Designing a minibinder for a Marinomonas fucose binding protein

The target is the fucose binding protein from Marinomonas.

Target sequence: MLYNIPSLITPELLYAMRAMGHGDELLITDANFPATSHGQECIRLSGVNSSEALAAILTLLPIDTFVDNPFITMEVVDQPDITPPTVQHFAQIIKEETAFRSSPVGLERFEFYERAKKAFVIIQTSDIRPYANIIIKKGVINHAN

Starting binder sequence: NPDGRGRLSPERKARLAELWEAWARKFDIDIDEKNFAYWVEVYANYLEYGEAYIRELERELAR

Predicted starting complex, target first:
Amino acid sequence: MLYNIPSLITPELLYAMRAMGHGDELLITDANFPATSHGQECIRLSGVNSSEALAAILTLLPIDTFVDNPFITMEVVDQPDITPPTVQHFAQIIKEETAFRSSPVGLERFEFYERAKKAFVIIQTSDIRPYANIIIKKGVINHAN
Amino acid sequence: NPDGRGRLSPERKARLAELWEAWARKFDIDIDEKNFAYWVEVYANYLEYGEAYIRELERELAR
């Protein structure tokens, strides 16, 4: 265990977050997401849901300020105006852990899968809830502020 | 239930709705009634989803 690092942040996850460059994306997924089908690095977190993983990661990962939408979720199929409870929880966590006040932006399911293929790392959780997936764009640490 | 997974009893469905409303109050979140009704039905129709969400809401309310 380390000071100031949440216990669910494994050495492998910490390495991946530190290795990410500015603008690289990290994907947190539910248990059923096809995380290994696309050949990316996949880190599995047992006993942790997507909301817990997001909260812990946001204590360490700086968020990109050069885009309007650094947090991306998946739309409900054919119902883009229906907001899943998981996405509501993500929005609340983002407000608690960061200075960002924007809501996550939804992508259509097929577009979300295409965006997910570009992720630097995939964090697969044990979350069984539907629509428990979020993409996060890494930023830089501002030293002057 | 079309997948044979069972559904929440009426009592557990009412518990889910109660917990969700309490969670929204705790975090000062406005509930859209159409969205709420939709997701209560989704989670009630799949026992495993409904029980998982009840556990999450109970944990969130306890912190």

All structures and binding outcomes described here are computed rather than measured.

Q: If the starting binder acquires A24Y, which way does binding move?

A: Upward, the prediction says. A24, in the binder's first helix, has no steady contact with the target, whereas the much longer tyrosine reaches target Q88 and hydrogen bonds to it. Binder W23 also picks up target Q92, and binder Y53 gains a hydrogen bond to target H89. This variant becomes the running best.

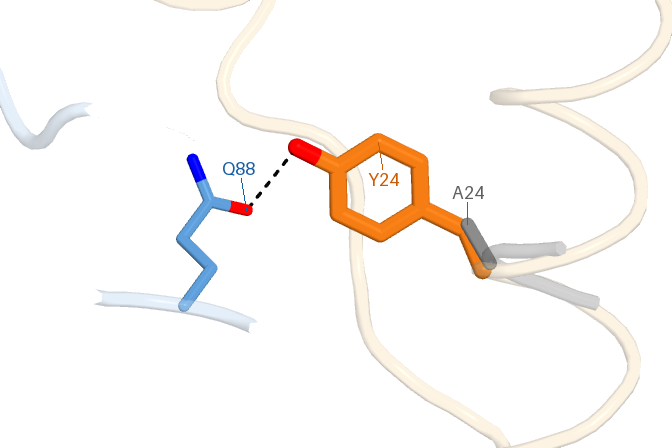
A24Y beside target Q88, with the old side chain in gray, the new one in orange and the target in blue. Here and below, any dashes link polar atoms that lie close in one sampled model; a bond that most other predictions lack is treated as absent in the text.

Q: Would you keep the N35S variant or drop it?

A: Drop it; predicted binding suffers badly. N35, in the second helix, hydrogen bonds to the backbone of target T83 and rests against that residue. Serine keeps the bond but loses the packing, and the first helix lets go of target Q92 as its contacts rearrange. The hydrogen bond alone seems insufficient.

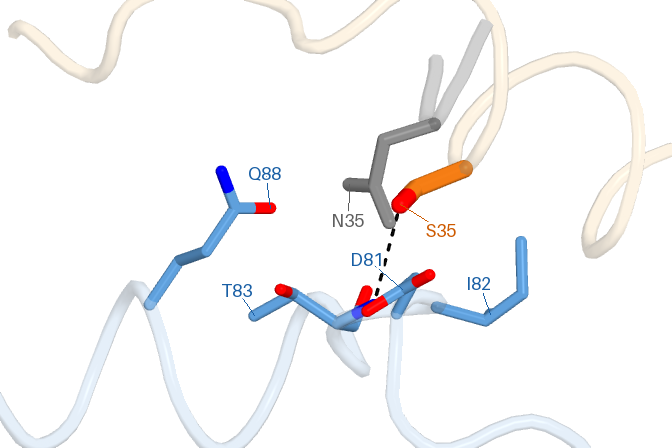
N35S with target D81, I82, T83 and Q88.

Q: Does the binder bind the target better with W23N?

A: No, it is predicted to bind far worse. W23 in the first helix lies across target Q88, H89 and Q92. With asparagine, the binder cannot be placed reliably, probably because a small polar side chain cannot cover the target helix as the broad ring does.

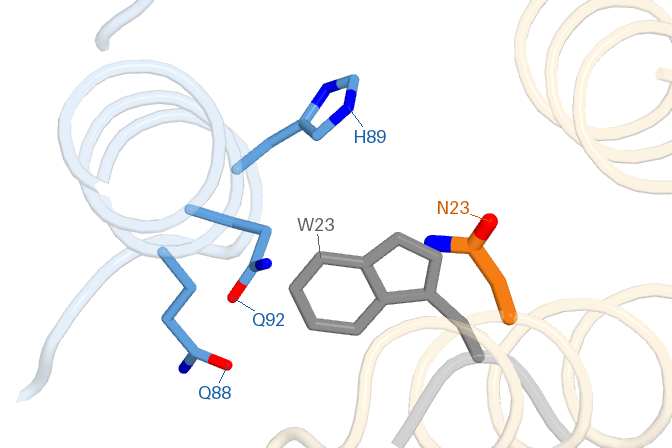
W23N with target Q88, H89 and Q92.

Q: Suppose the running best acquires Y43Q/Y53H. Where does binding go?

A: Sharply downward, in the prediction. Y43 in the second helix touches target P85, R129 and P130, while glutamine makes no lasting contact. Y53 in the third helix meets target P85 and hydrogen bonds to target H89, while histidine leans on target I128 instead. Hydrogen bonds to target Q79 and N49 also disappear. Either swap could be responsible, or both.

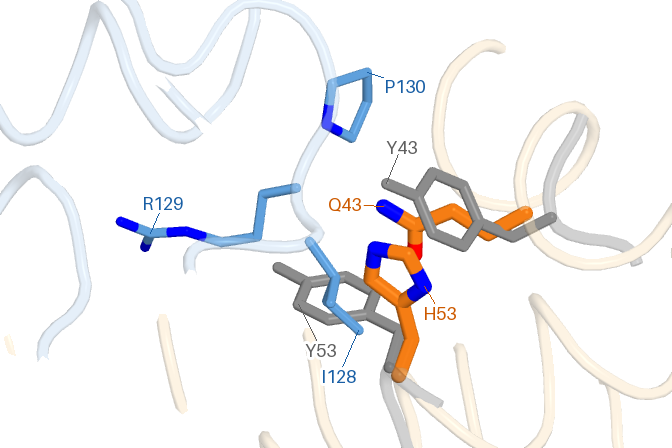
Y43Q/Y53H with target I128, R129 and P130, the old binder laid onto the new pose.

Q: Is E56R a swap to keep or to drop?

A: Drop it; expected binding falls steeply. E56 in the third helix hydrogen bonds to target N49, and the arginine variant has no trustworthy pose. Reversing the charge near target R129 may create repulsion, though no contacts are available to confirm that.

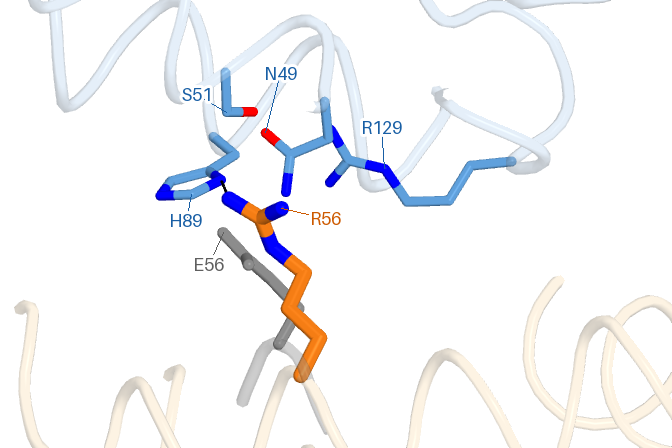
E56R with target N49, S51, H89 and R129.

Q: Does Y43F make for better binding?

A: No, modelled binding is much worse. Without its hydroxyl, the binder's ring keeps target P130 but loses P85 and R129. The first helix also slips from target Q92, and new contacts elsewhere apparently do not compensate. Taken with the earlier glutamine, this suggests the position benefits from both ring and hydroxyl.

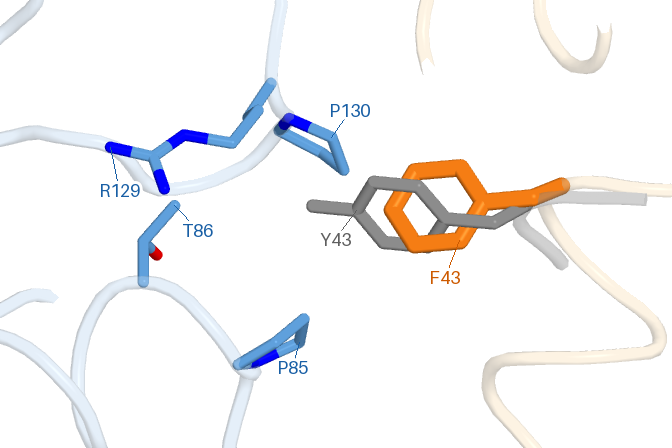
Y43F with target P85, T86, R129 and P130.

Q: Which direction would binding take if the running best gained N35Y?

A: A long way down, by prediction. Asparagine sits closely against target T83 and bonds to its backbone, while tyrosine leaves the binder's placement uncertain. The ring may be too bulky for so close an approach.

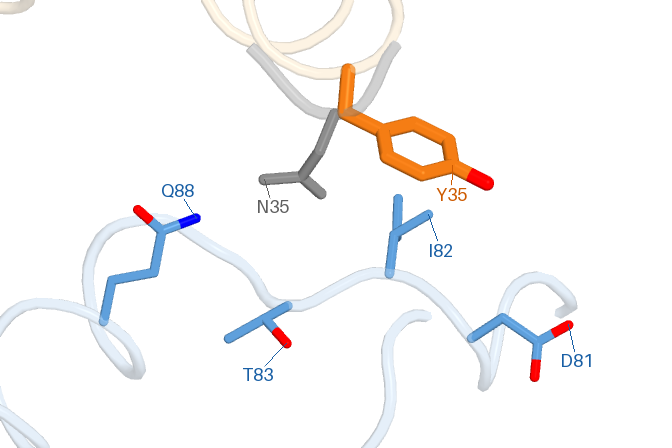
N35Y with target D81, I82, T83 and Q88.

Q: Would you keep or drop Y24E/L57N?

A: Drop it; computed binding is far weaker, and no reliable complex emerges. The variant removes the tyrosine that bonds to target Q88 and replaces a third-helix leucine that only grazes target H89. Losing Y24 is a plausible cost, but asparagine is also a poor helix former, so the blame cannot be assigned.

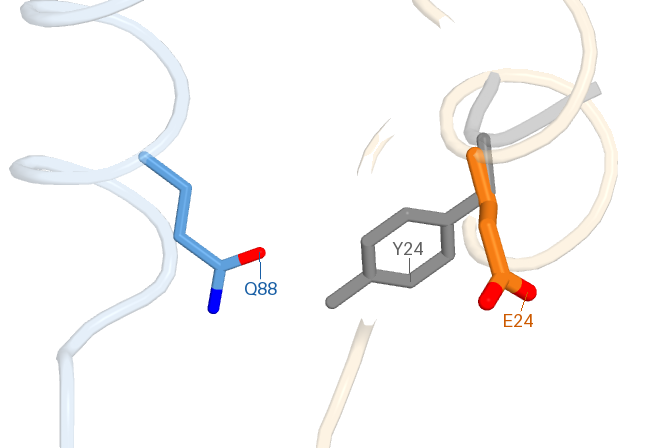
Y24E with target Q88, the variant laid onto the earlier design's pose.

Q: Does the binder hold the target better with F27Y?

A: Yes, it is predicted to. This first-helix ring stays against target Q92, and the added hydroxyl hydrogen bonds to target E96. The gain likely comes from giving a carboxylate a donor while preserving the packing. The running best now carries A24Y/F27Y.

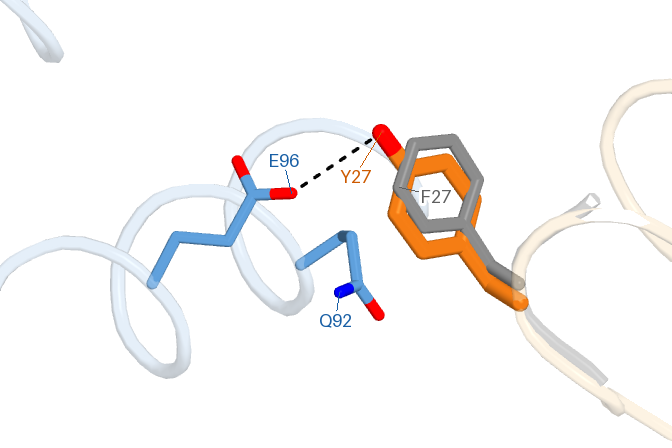
F27Y with target Q92 and E96.

Q: If the running best takes on N35L/Y38T, how does binding respond?

A: The prediction drops heavily, and the pose becomes unreliable. Both swaps are in the second helix. Leucine's side chain cannot bond to the backbone of target T83, and threonine is probably too short to replace Y38, which touches target I82 and hydrogen bonds to target Q79. Their separate effects are unknown.

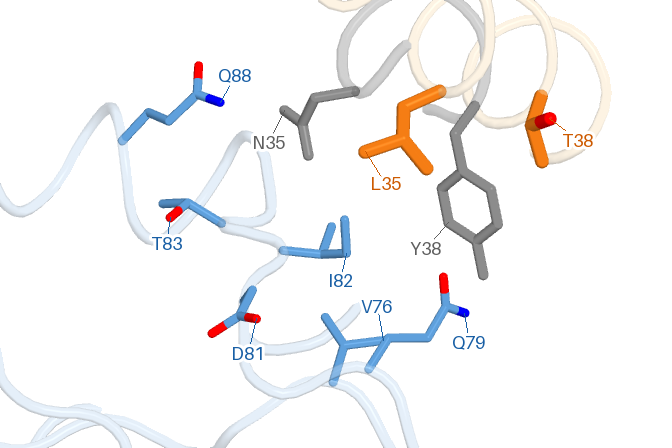
N35L/Y38T with target V76, Q79, D81, I82, T83 and Q88.

Q: Should Y53F/R59E be kept or dropped?

A: Dropped; predicted binding is far poorer, with no convincing placement. Binder Y53 contacts target P85, H89 and R129, and phenylalanine lacks the hydroxyl for its bond to H89. Binder R59, also in the third helix, forms a salt bridge with target E52, which glutamate would be expected to repel. Either loss could matter.

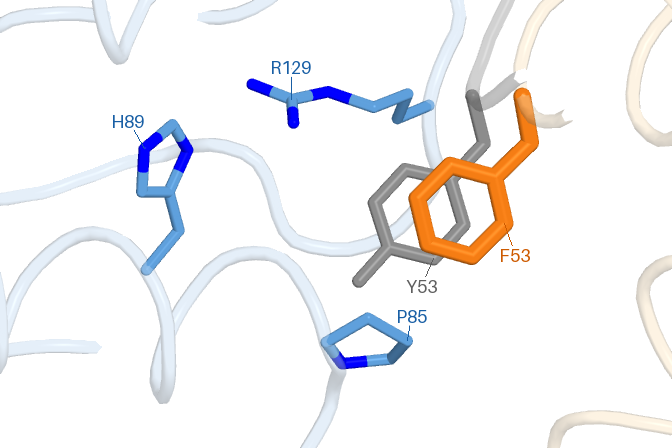
Y53F with target P85, H89 and R129.

Q: Is binding better with N35I/Y38L?

A: No, it is computed to be much worse, and the bound arrangement is unclear. Neither hydrocarbon side chain can supply the original hydrogen bonds to target T83 and Q79. This target loop appears to need more than a greasy surface, though the variant does not isolate either swap.

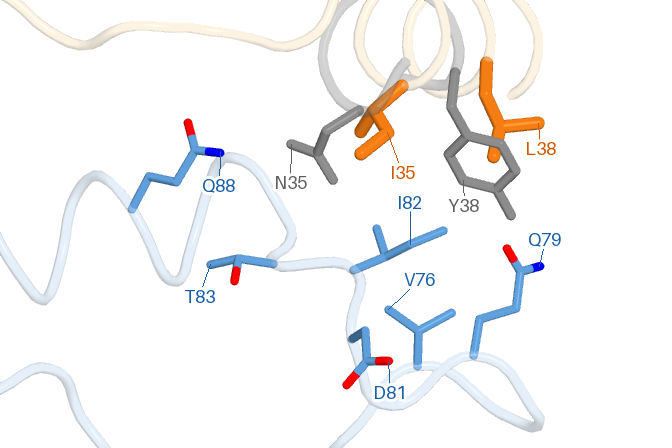
N35I/Y38L with target V76, Q79, D81, I82, T83 and Q88.

Q: Where would Y38R send binding?

A: Steeply downward, according to the prediction, with no dependable pose. Arginine could in principle hydrogen bond to target Q79, but its flexible, charged side chain is probably a poor substitute for a ring lying against target I82.

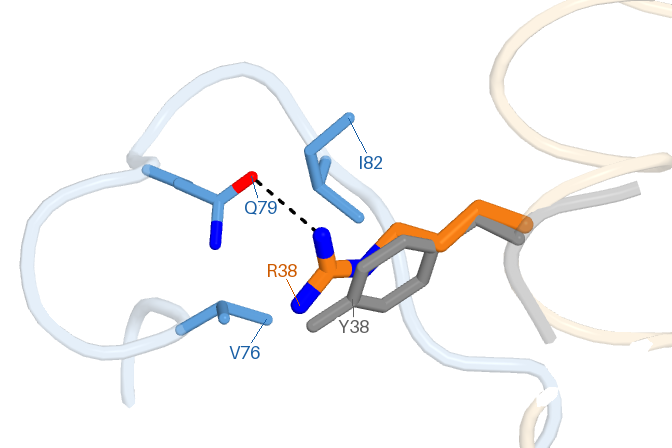
Y38R with target V76, Q79 and I82.

Q: Would you keep N35D or let it go?

A: Let it go; modelled binding suffers greatly, and the binder finds no clear placement. Aspartate has nearly the shape of asparagine, but it is charged and lacks the amide donor, which may spoil the bond to the backbone of target T83. Together, the swaps here suggest that both size and a neutral amide matter.

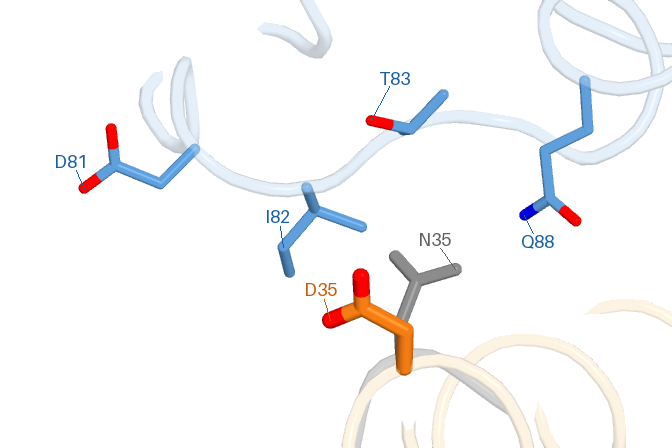
N35D with target D81, I82, T83 and Q88.

Q: Does the binder bind better with I29L/Y49L?

A: Yes, predicted binding improves. I29, in the loop after the first helix, only brushes target Q92, whereas leucine settles against target Q88, H89 and Q92. In the third helix, Y49 rests on target P130, while its replacement just skims target I128.

The pose shifts too. The backbone of binder D30 now hydrogen bonds to target Q88, binder W23 trades target Q88 and Q92 for P85, and binder Y27 moves from target Q92 to H89. The closer loop fit is a tempting explanation, but removing the tyrosine could also enable the shift. Both swaps join the running best.

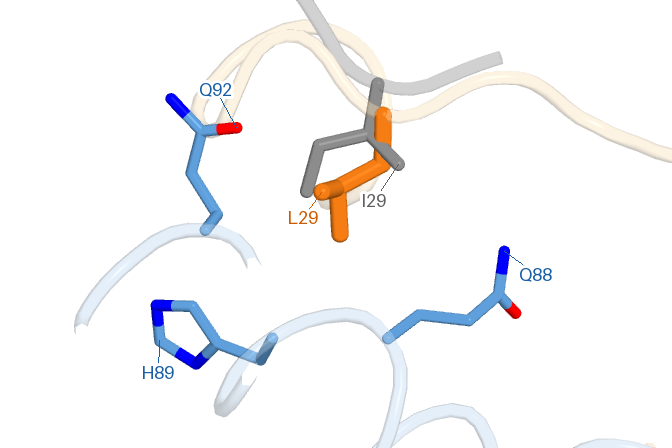
I29L with target Q88, H89 and Q92, the old binder laid onto the new pose.

Q: If the running best acquires V42W, which way does binding move?

A: Downward, in the prediction. V42 in the second helix has no consistent target contact. Tryptophan reaches target P130, as does binder W39 now, and binder E56 meets target I128. These added contacts do not explain the decline, and the swap is left out.

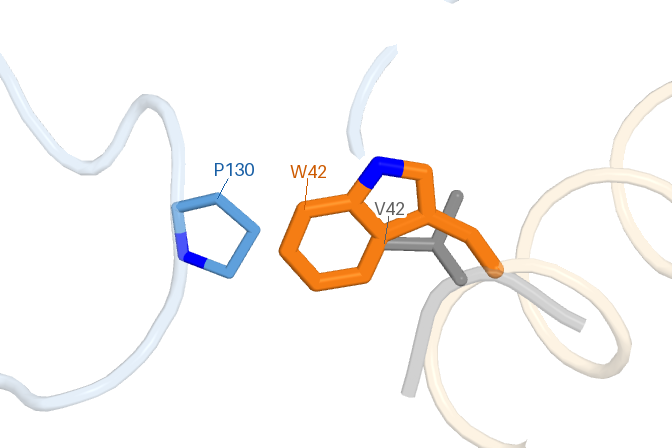
V42W with target P130.

The best design overall is A24Y/F27Y/I29L/Y49L. It is predicted to bind far better than the starting binder, with a confidently modelled interface.

Final binder sequence: NPDGRGRLSPERKARLAELWEAWYRKYDLDIDEKNFAYWVEVYANYLELGEAYIRELERELAR

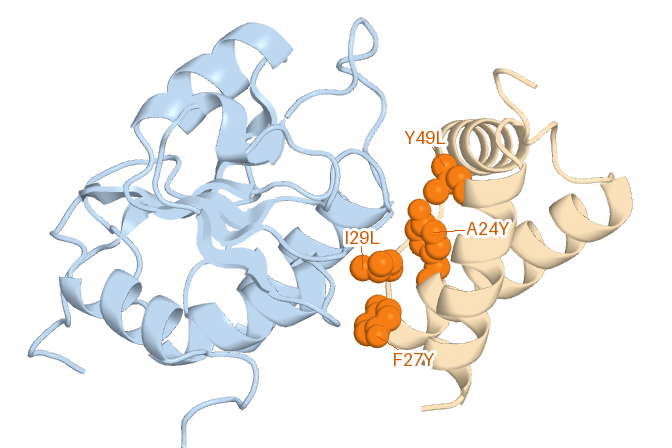
The whole final complex, with the target in pale blue, the binder in pale orange and the side chains that differ from the start as orange spheres.

So what does this target want from a binder? Along the target helix bearing P85, Q88, H89 and Q92, the predictions favor broad rings and well-placed hydrogen bonds. Binder W20 and W23 cover target P85, with W23 and Y27 against target H89. Binder Y24 and the D30 backbone bond to target Q88, while binder L29 fits alongside.

On the target's loops, they favor asparagine at binder position 35 for the backbone of target T83, tyrosine at 38 against target I82, and tyrosines at 43 and 53 along target I128 to P130. Binder W39, never swapped, spans target V76, I82 to P85 and Y131, and also bonds to the T83 backbone.

The predictions argue against replacing binder N35, trading W23 or Y38 for a polar side chain without a ring, stripping the hydroxyl from Y43, or putting arginine at 56. They also disfavor tryptophan at 42, even though it touches more of the target.